The target is a CHASE domain-containing protein from Streptomycetaceae: MTTQTWSVLVEIDATNVSDEAHDHVLGALSEYAVNTTTVSNGNLGVILSVTATGVAEAAQIAVALVLAAAPADLSDHPAVGVEVVTEAEQERRAMDTAR

The starting design is a minibinder of 74 residues: MSEEEELEIVIRVVNKFLRENGREEIDPEELRAAHRYRGYDPRSFARGLAHFLFPGEDSEKAKRLYKKIKKELE

Predicted structure:
């Protein structure tokens, strides 16, 4: 069994997300190096690090974690997208942006 | 205000808050590297960082830290 760390962005179909909702998600998922952001179409993006054996497992874990962390005002809003990369790939992308 | 200027404000406010709470300050270059790795705007980075530094029962401090950062970024 070979696991590794994945960087996962989960997009939730919700715009104009309140400060309270952001804080709730961040507090609930703090052990996953979580961040929240607004993606380009205005939807809530939740980024976290998960340990998994493959890309599909990483996606399943991340979506489940985000939906479980969602406060009541986000509970009716589905996940509409998932982007999964390895931690190494995320690191490579970050270095490309810096240069 | 540029992203670089915003990030430097975030770093300064975070480390001042850590010091005021009896916590060890973080090397600014470590914070710059973390921001580069995450790839988000400094405000989003700062909110996540606050909750990372003050998790669980300390979450009220995380909210206070982020409010201070927002005020400095005005």
């Amino acid at each position: 069994m070979t696991t590794q760390t994945w960087s996962v962005l989960v997009e939730i179909d919700a715009t104009n997300v309140s400060d309270e909702a952001h804080d709730h998600v961040l507090g609930a998922l703090s052990e996953y190096a979580v961040n929240t952001t607004t993606v380009s179409n205005g939807n809530l993006g939740v980024i976290l690090s998960v340990t998994a054996t493959g890309v599909a497992e990483a996606a399943q874990i991340a979506v489940a974690l985000v939906l479980a962390a969602a406060p009541a005002d986000l509970s009716d809003h589905p996940a509409v997208g998932v982007e999964v990369v390895t931690e190494a790939e995320q690191e490579r992308r970050a270095m490309d942006t810096a240069r | 205000m540029s992203e670089e200027e915003e990030l430097e404000i975030v770093i300064r406010v975070v480390n001042k808050f850590l010091r005021e709470n009896g916590r060890e300050e973080i090397d600014p270059e470590e914070l710059r590297a973390a921001h580069r790795y995450r790839g988000y705007d400094p405000r989003s980075f700062a909110r996540g960082l606050a909750h990372f530094l003050f998790p669980g029962e300390d979450s009220e401090k995380a909210k206070r830290l982020y409010k201070k950062i927002k005020k400095e970024l005005e």

The site has three parts. One target helix presents the acidic D19 and D23 alongside H22, L26 and G27. A loop bearing A33 leads into a surface of strands carrying S7, N35, T37, I47 and S49. Another helical stretch contributes E87, Q90, E91, A94 and A98. The binder faces these with its second and third helices, the loop between them and part of its fourth helix.

All structures and effects on binding described here are computed, not measured. Each variant makes one substitution in the working design, the best binder so far, and is compared with it.

The first variant changes E to Q at position 74, the binder's C-terminal residue, which has no steady contact with the target. According to the prediction, it binds about as well as the working design. The glutamine makes no steady contact either, so the charge here seems to matter little, and E74 stays.

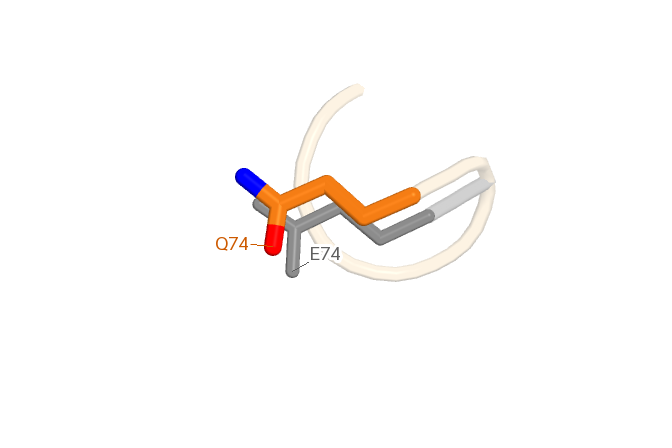
E to Q at position 74, with the old side chain gray and the new one orange; target residues, blue in close-ups, are too distant to appear here. Only one of the repeated predictions is pictured each time, with dashes for its possible hydrogen bonds; only those that persist from model to model count as bonds in the text.

Binder H51, in the third helix, hydrogen bonds to target D23 and rests against D23 and L26. Changing H to N at position 51 is predicted to reduce affinity. The variant cannot be placed on the target with confidence, so its contacts are unknown. Asparagine can form hydrogen bonds, but it may be a poor replacement for the packing surface of the ring.

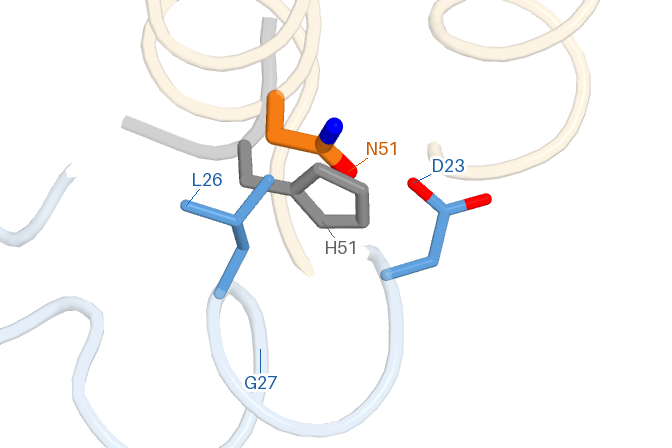
H to N at position 51, with target D23, L26 and G27.

H to I at position 51 replaces the same histidine with a branched hydrocarbon. For predicted binding, this is very harmful. Again no reliable pose emerges. Isoleucine offers neither a flat ring nor a polar group for target D23, which may explain why it fares so poorly.

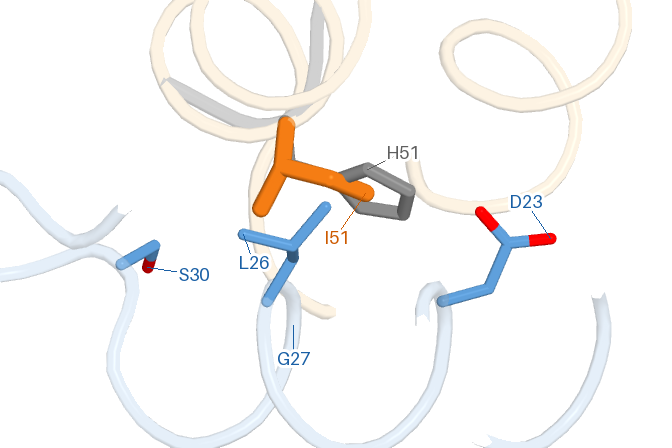
H to I at position 51, laid onto the working design's pose, with target D23, L26, G27 and S30.

Binder G48, one helical turn away, only grazes target L26, V34 and N35. G to K at position 48 strongly disfavors binding in the model, and the bound arrangement is uncertain. Glycine probably lets the helix lie close to the target, leaving too little room for a long, charged side chain.

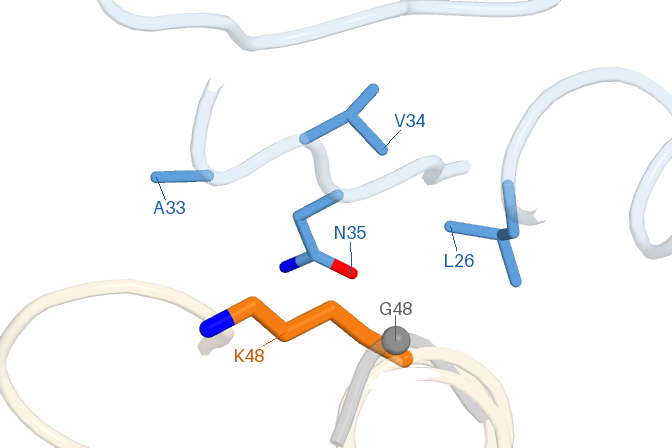
G to K at position 48, with target L26, A33, V34 and N35.

In the binder's second helix, Y to F at position 37 removes the hydroxyl from a residue that lies against target E87, Q90 and E91 and hydrogen bonds through its backbone to Q90. According to the prediction, this variant binds much as the working design does. Phenylalanine keeps all those contacts, suggesting that the hydroxyl adds little. With nothing gained, Y37 is retained.

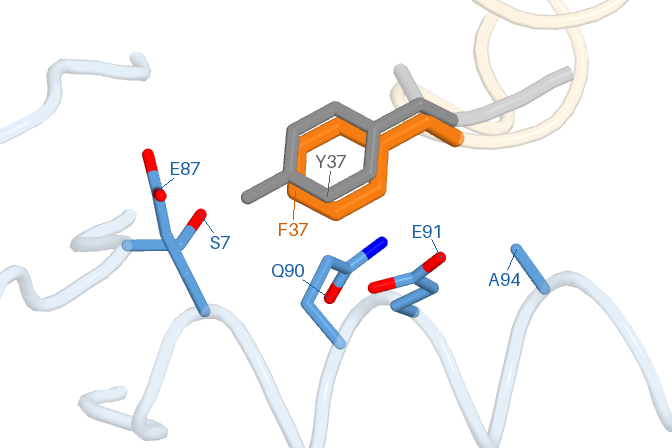
Y to F at position 37, with target S7, E87, Q90, E91 and A94.

Binder R47 forms salt bridges with target D19 and D23 while lying along H22 and L26. R to F at position 47 is predicted to reduce affinity greatly. No dependable pose is available, but a phenyl ring cannot pair with carboxylates, and the loss of that charge pairing is a likely cause.

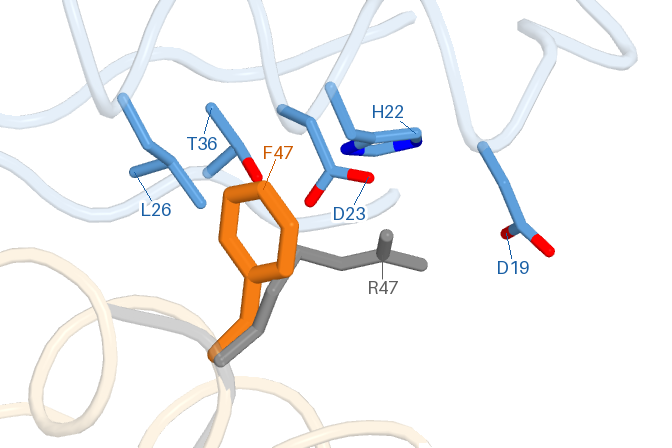
R to F at position 47, laid onto the working design's pose, with target D19, H22, D23, L26 and T36.

Y to L at position 40 alters the loop between the binder's second and third helices, where the tyrosine packs against target I47. For modelled binding, the substitution is highly beneficial, and the variant becomes the working design. Leucine contacts target N35 and T37 as well as I47. Binder R38 gains hydrogen bonds to target N35 and S49, and binder R47 now bonds to the backbone of target D19. In exchange, binder S44 stops packing against target T37, and binder K70 loses its salt bridge to target D19. The more compact leucine appears to fit the strand surface better, allowing nearby side chains to settle against their partners.

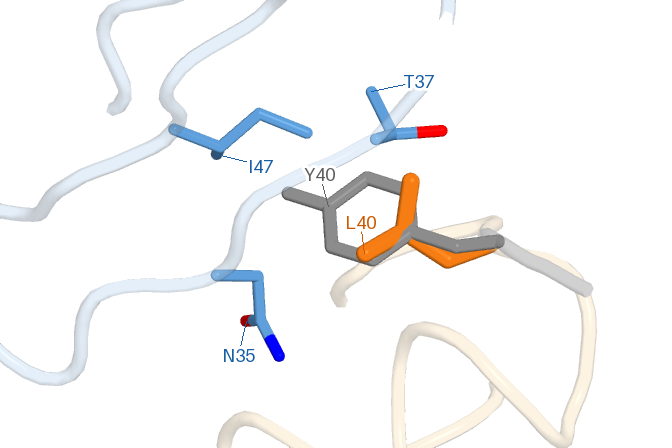
Y to L at position 40, with target N35, T37 and I47.

With L40 in place, the next variant changes F to R at position 52, where the phenylalanine only brushes target S30. This substitution in the third helix favors predicted binding, and the working design now carries both L40 and R52. The arginine packs against target A33, and binder R38 gains a hydrogen bond to target S7. R52 forms no salt bridge, so the benefit may come from a flexible side chain reaching a loop residue that the rigid ring does not.

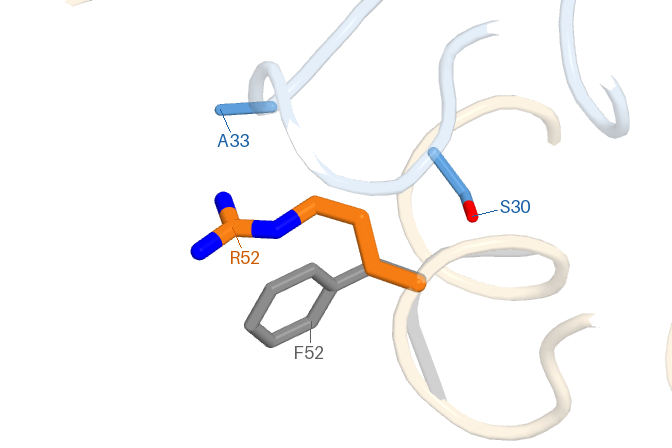
F to R at position 52, with target S30 and A33.

Y to L at position 37 puts an aliphatic side chain in place of the ring that spans target E87, Q90 and E91. According to the prediction, the variant binds worse than the working design. Leucine keeps only the contact with E91, and the backbone hydrogen bond to Q90 is gone. Binder R38 gains packing against target N35 but loses its bond to S7. Since phenylalanine is tolerated in the earlier design, a broad aromatic face seems to be what suits this target helix.

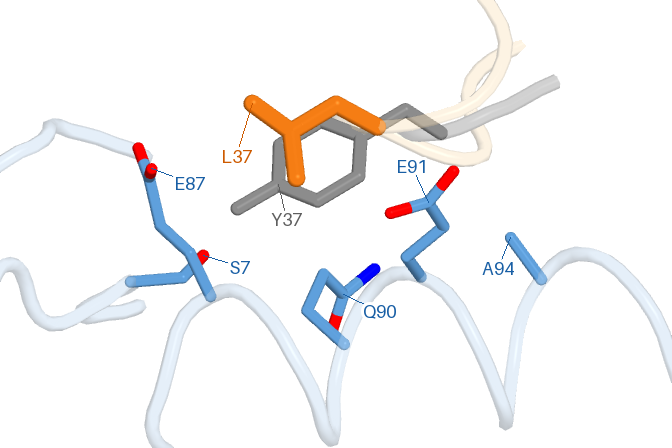
Y to L at position 37, with target S7, E87, Q90, E91 and A94.

Binder R38 hydrogen bonds to target S7, N35, S49 and the backbone of A33, and it leans on I47. R to E at position 38, a charge reversal, is predicted to lower affinity. Glutamate retains only the bond to N35. Elsewhere, binder R47 loses some of its contact with target D19, while binder K70 pairs with D19 and binder R52 bonds to the backbone of target V34. These gains apparently cannot replace a long side chain that donates hydrogen bonds in several directions.

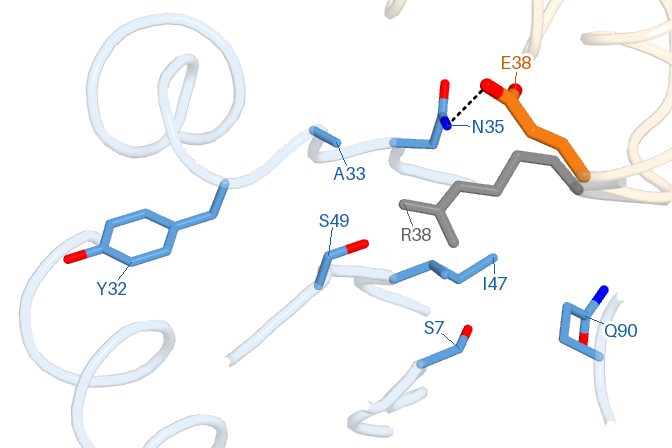
R to E at position 38, with target residues including S7, A33, N35, I47 and S49.

L to G at position 40 removes the side chain that covers target N35, T37 and I47. For computed binding, this is very damaging. Glycine makes no lasting contact with the target. Binder R38 trades its hydrogen bond to target N35 for packing, and binder R52 picks up bonds to target N35 and the V34 backbone. The missing nonpolar contact is the likely cause, perhaps compounded by a more flexible loop.

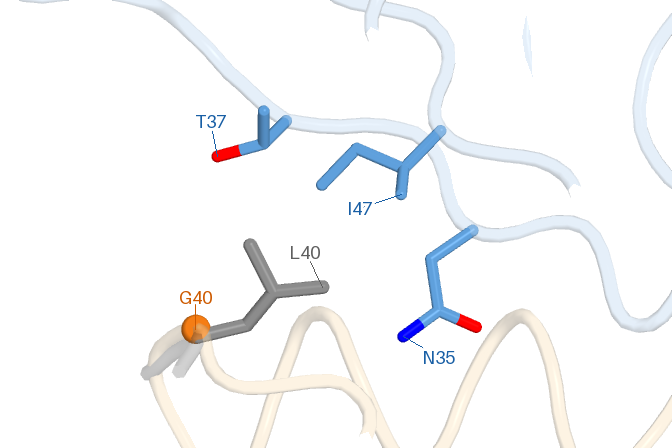
L to G at position 40, with target N35, T37 and I47.

Binder R36 makes only glancing contact with target A94 and A98. R to M at position 36, at this edge of the interface, disfavors binding in the model. Methionine does pack against A98, and no other contact changes, so the contacts do not explain the result.

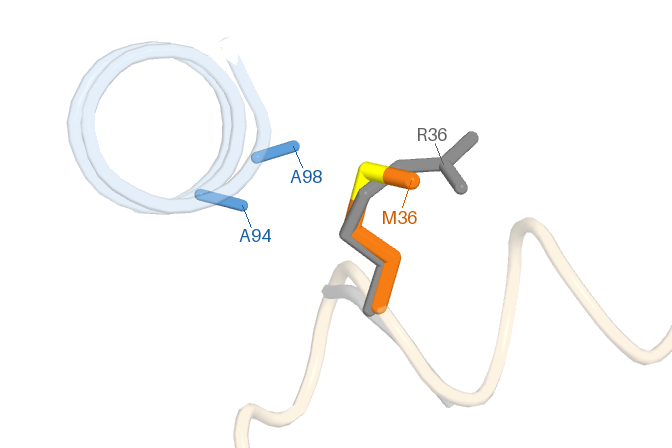
R to M at position 36, with target A94 and A98.

R to N at position 38 substitutes a short, neutral amide for the arginine that reaches target S7, A33, N35, I47 and S49. According to the prediction, this variant binds less well than the working design. Like glutamate, asparagine bonds only to N35. Among other shifts, binder R47 loses its salt bridge to target D23 while gaining a bond to H22, and binder R52 leaves target A33. Because a neutral replacement also falls short, the loss of arginine's reach and donor groups is a better explanation at this position than negative charge alone.

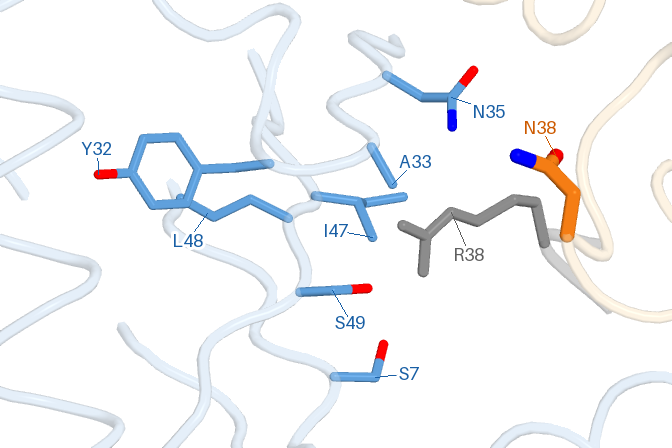
R to N at position 38, with target residues including S7, A33, N35, I47 and S49.

Binder S44 lies just within reach of target N35, T36 and T37. S to H at position 44 is predicted to leave affinity about the same. Histidine packs against T36 and T37, so there appears to be room for a larger residue, but the added contact brings no clear advantage. The working design keeps S44.

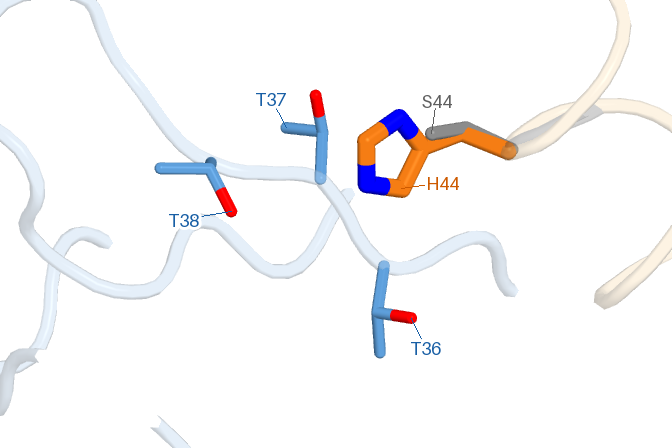
S to H at position 44, with target T36, T37 and T38.

Y to I at position 37 sets a beta-branched residue where tyrosine meets target E87, Q90 and E91. For predicted binding, the substitution is harmful. The contacts repeat those seen with leucine: isoleucine touches only E91, and binder R38 loses its bond to target S7 while gaining packing against N35. The agreement supports the inference that hydrophobicity cannot stand in for the shape of the ring.

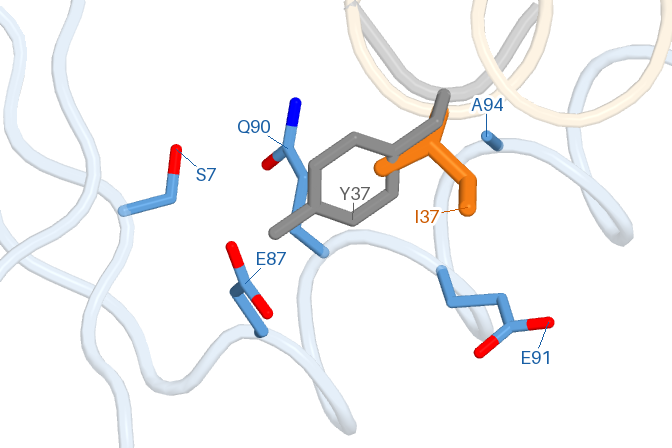
Y to I at position 37, with target S7, E87, Q90, E91 and A94.

In the present working design, H51 hydrogen bonds to target D23 and nestles against D23, L26 and G27. H to K at position 51 strongly disfavors computed binding. Lysine touches only L26 and, despite its charge, forms no salt bridge with D23. Binder R38 and R47 lose contacts, although binder S44 and K70 gain some. A flexible chain probably cannot fill the space against the target helix as the compact ring does.

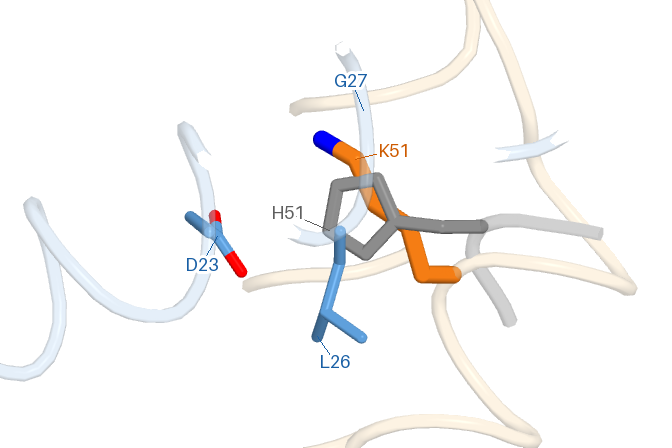
H to K at position 51, with target D23, L26 and G27.

L to K at position 40 introduces a charge where leucine sits on target N35, T37 and I47. According to the prediction, the variant binds far worse than the working design. Lysine finds no stable contact, although binder R38 adds packing against target A33 and N35, and the backbone of binder S44 bonds to target N35. This uncharged patch offers no acidic partner, so the lysine presumably stays in solvent and leaves the surface uncovered, much as glycine does.

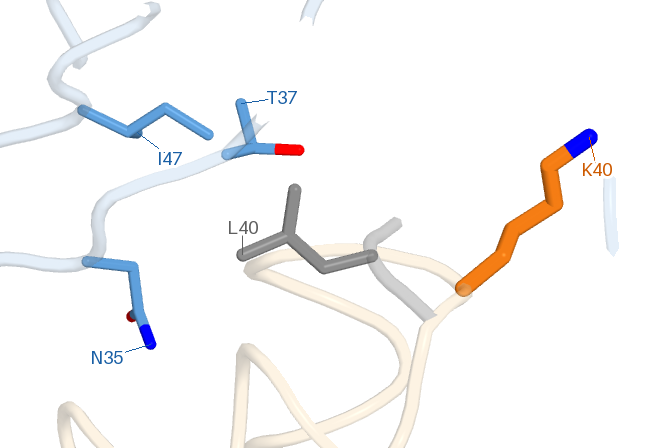
L to K at position 40, with target N35, T37 and I47.

H to R at position 51 places a guanidinium group where histidine engages target D23, L26 and G27. Compared with the working design, it is predicted to reduce affinity sharply. Arginine packs against D23 and L26 and forms a salt bridge with D23, and binder D41 and S44 gain hydrogen bonds to target T37. However, the contact with target G27 disappears, and binder R38 loses its hold on target S7, I47 and S49. The longer side chain may shift the whole binder, so that a locally attractive ion pair comes at the expense of contacts across the interface.

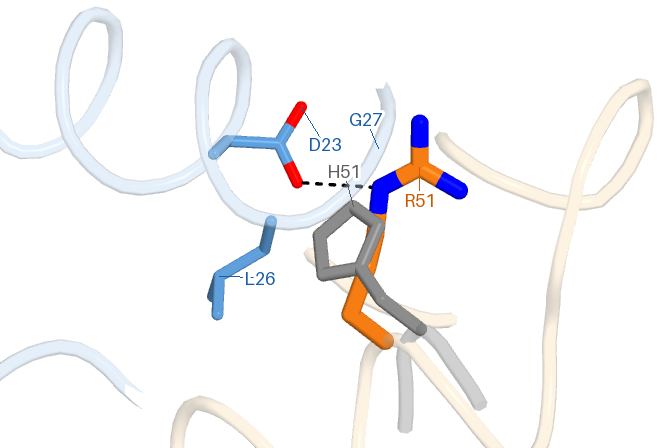
H to R at position 51, with target D23, L26 and G27.

The best design overall carries Y to L at position 40 and F to R at position 52. Its interface is modelled with confidence, and it is predicted to bind far better than the starting design.

Its sequence is: MSEEEELEIVIRVVNKFLRENGREEIDPEELRAAHRYRGLDPRSFARGLAHRLFPGEDSEKAKRLYKKIKKELE

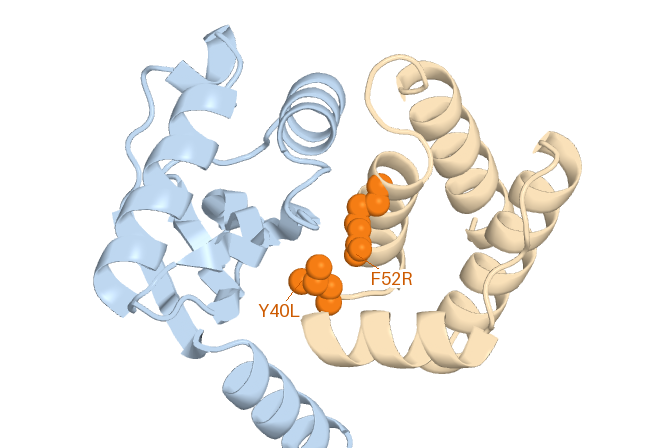
The final complex, with the target pale blue, the binder pale orange and the substituted side chains, L40 and R52, as orange spheres.

The predictions favor a binder that matches each part of the site with a particular shape of side chain. Against the target helix bearing D19, D23 and L26, they favor arginine at binder position 47 for salt bridges and histidine at 51 for combined hydrogen bonding and packing, with glycine at 48 probably allowing close approach. Against the strands and adjoining loop, they favor arginine at 38 for its hydrogen bond network, a compact, nonpolar leucine at 40, and arginine at 52. Against target E87, Q90 and E91, they favor an aromatic ring at 37, either tyrosine or phenylalanine. Binder positions 44 and 74 tolerate the substitutions tried without benefiting from them.

The predictions argue most strongly against glycine or lysine at 40, phenylalanine at 47, lysine at 48, and isoleucine, lysine or arginine at 51. They also disfavor asparagine at 51, aliphatic residues at 37, shorter polar residues at 38 and methionine at 36. An added contact or a complementary charge is not enough by itself to improve predicted binding, and each side chain has to be judged by how the whole interface responds.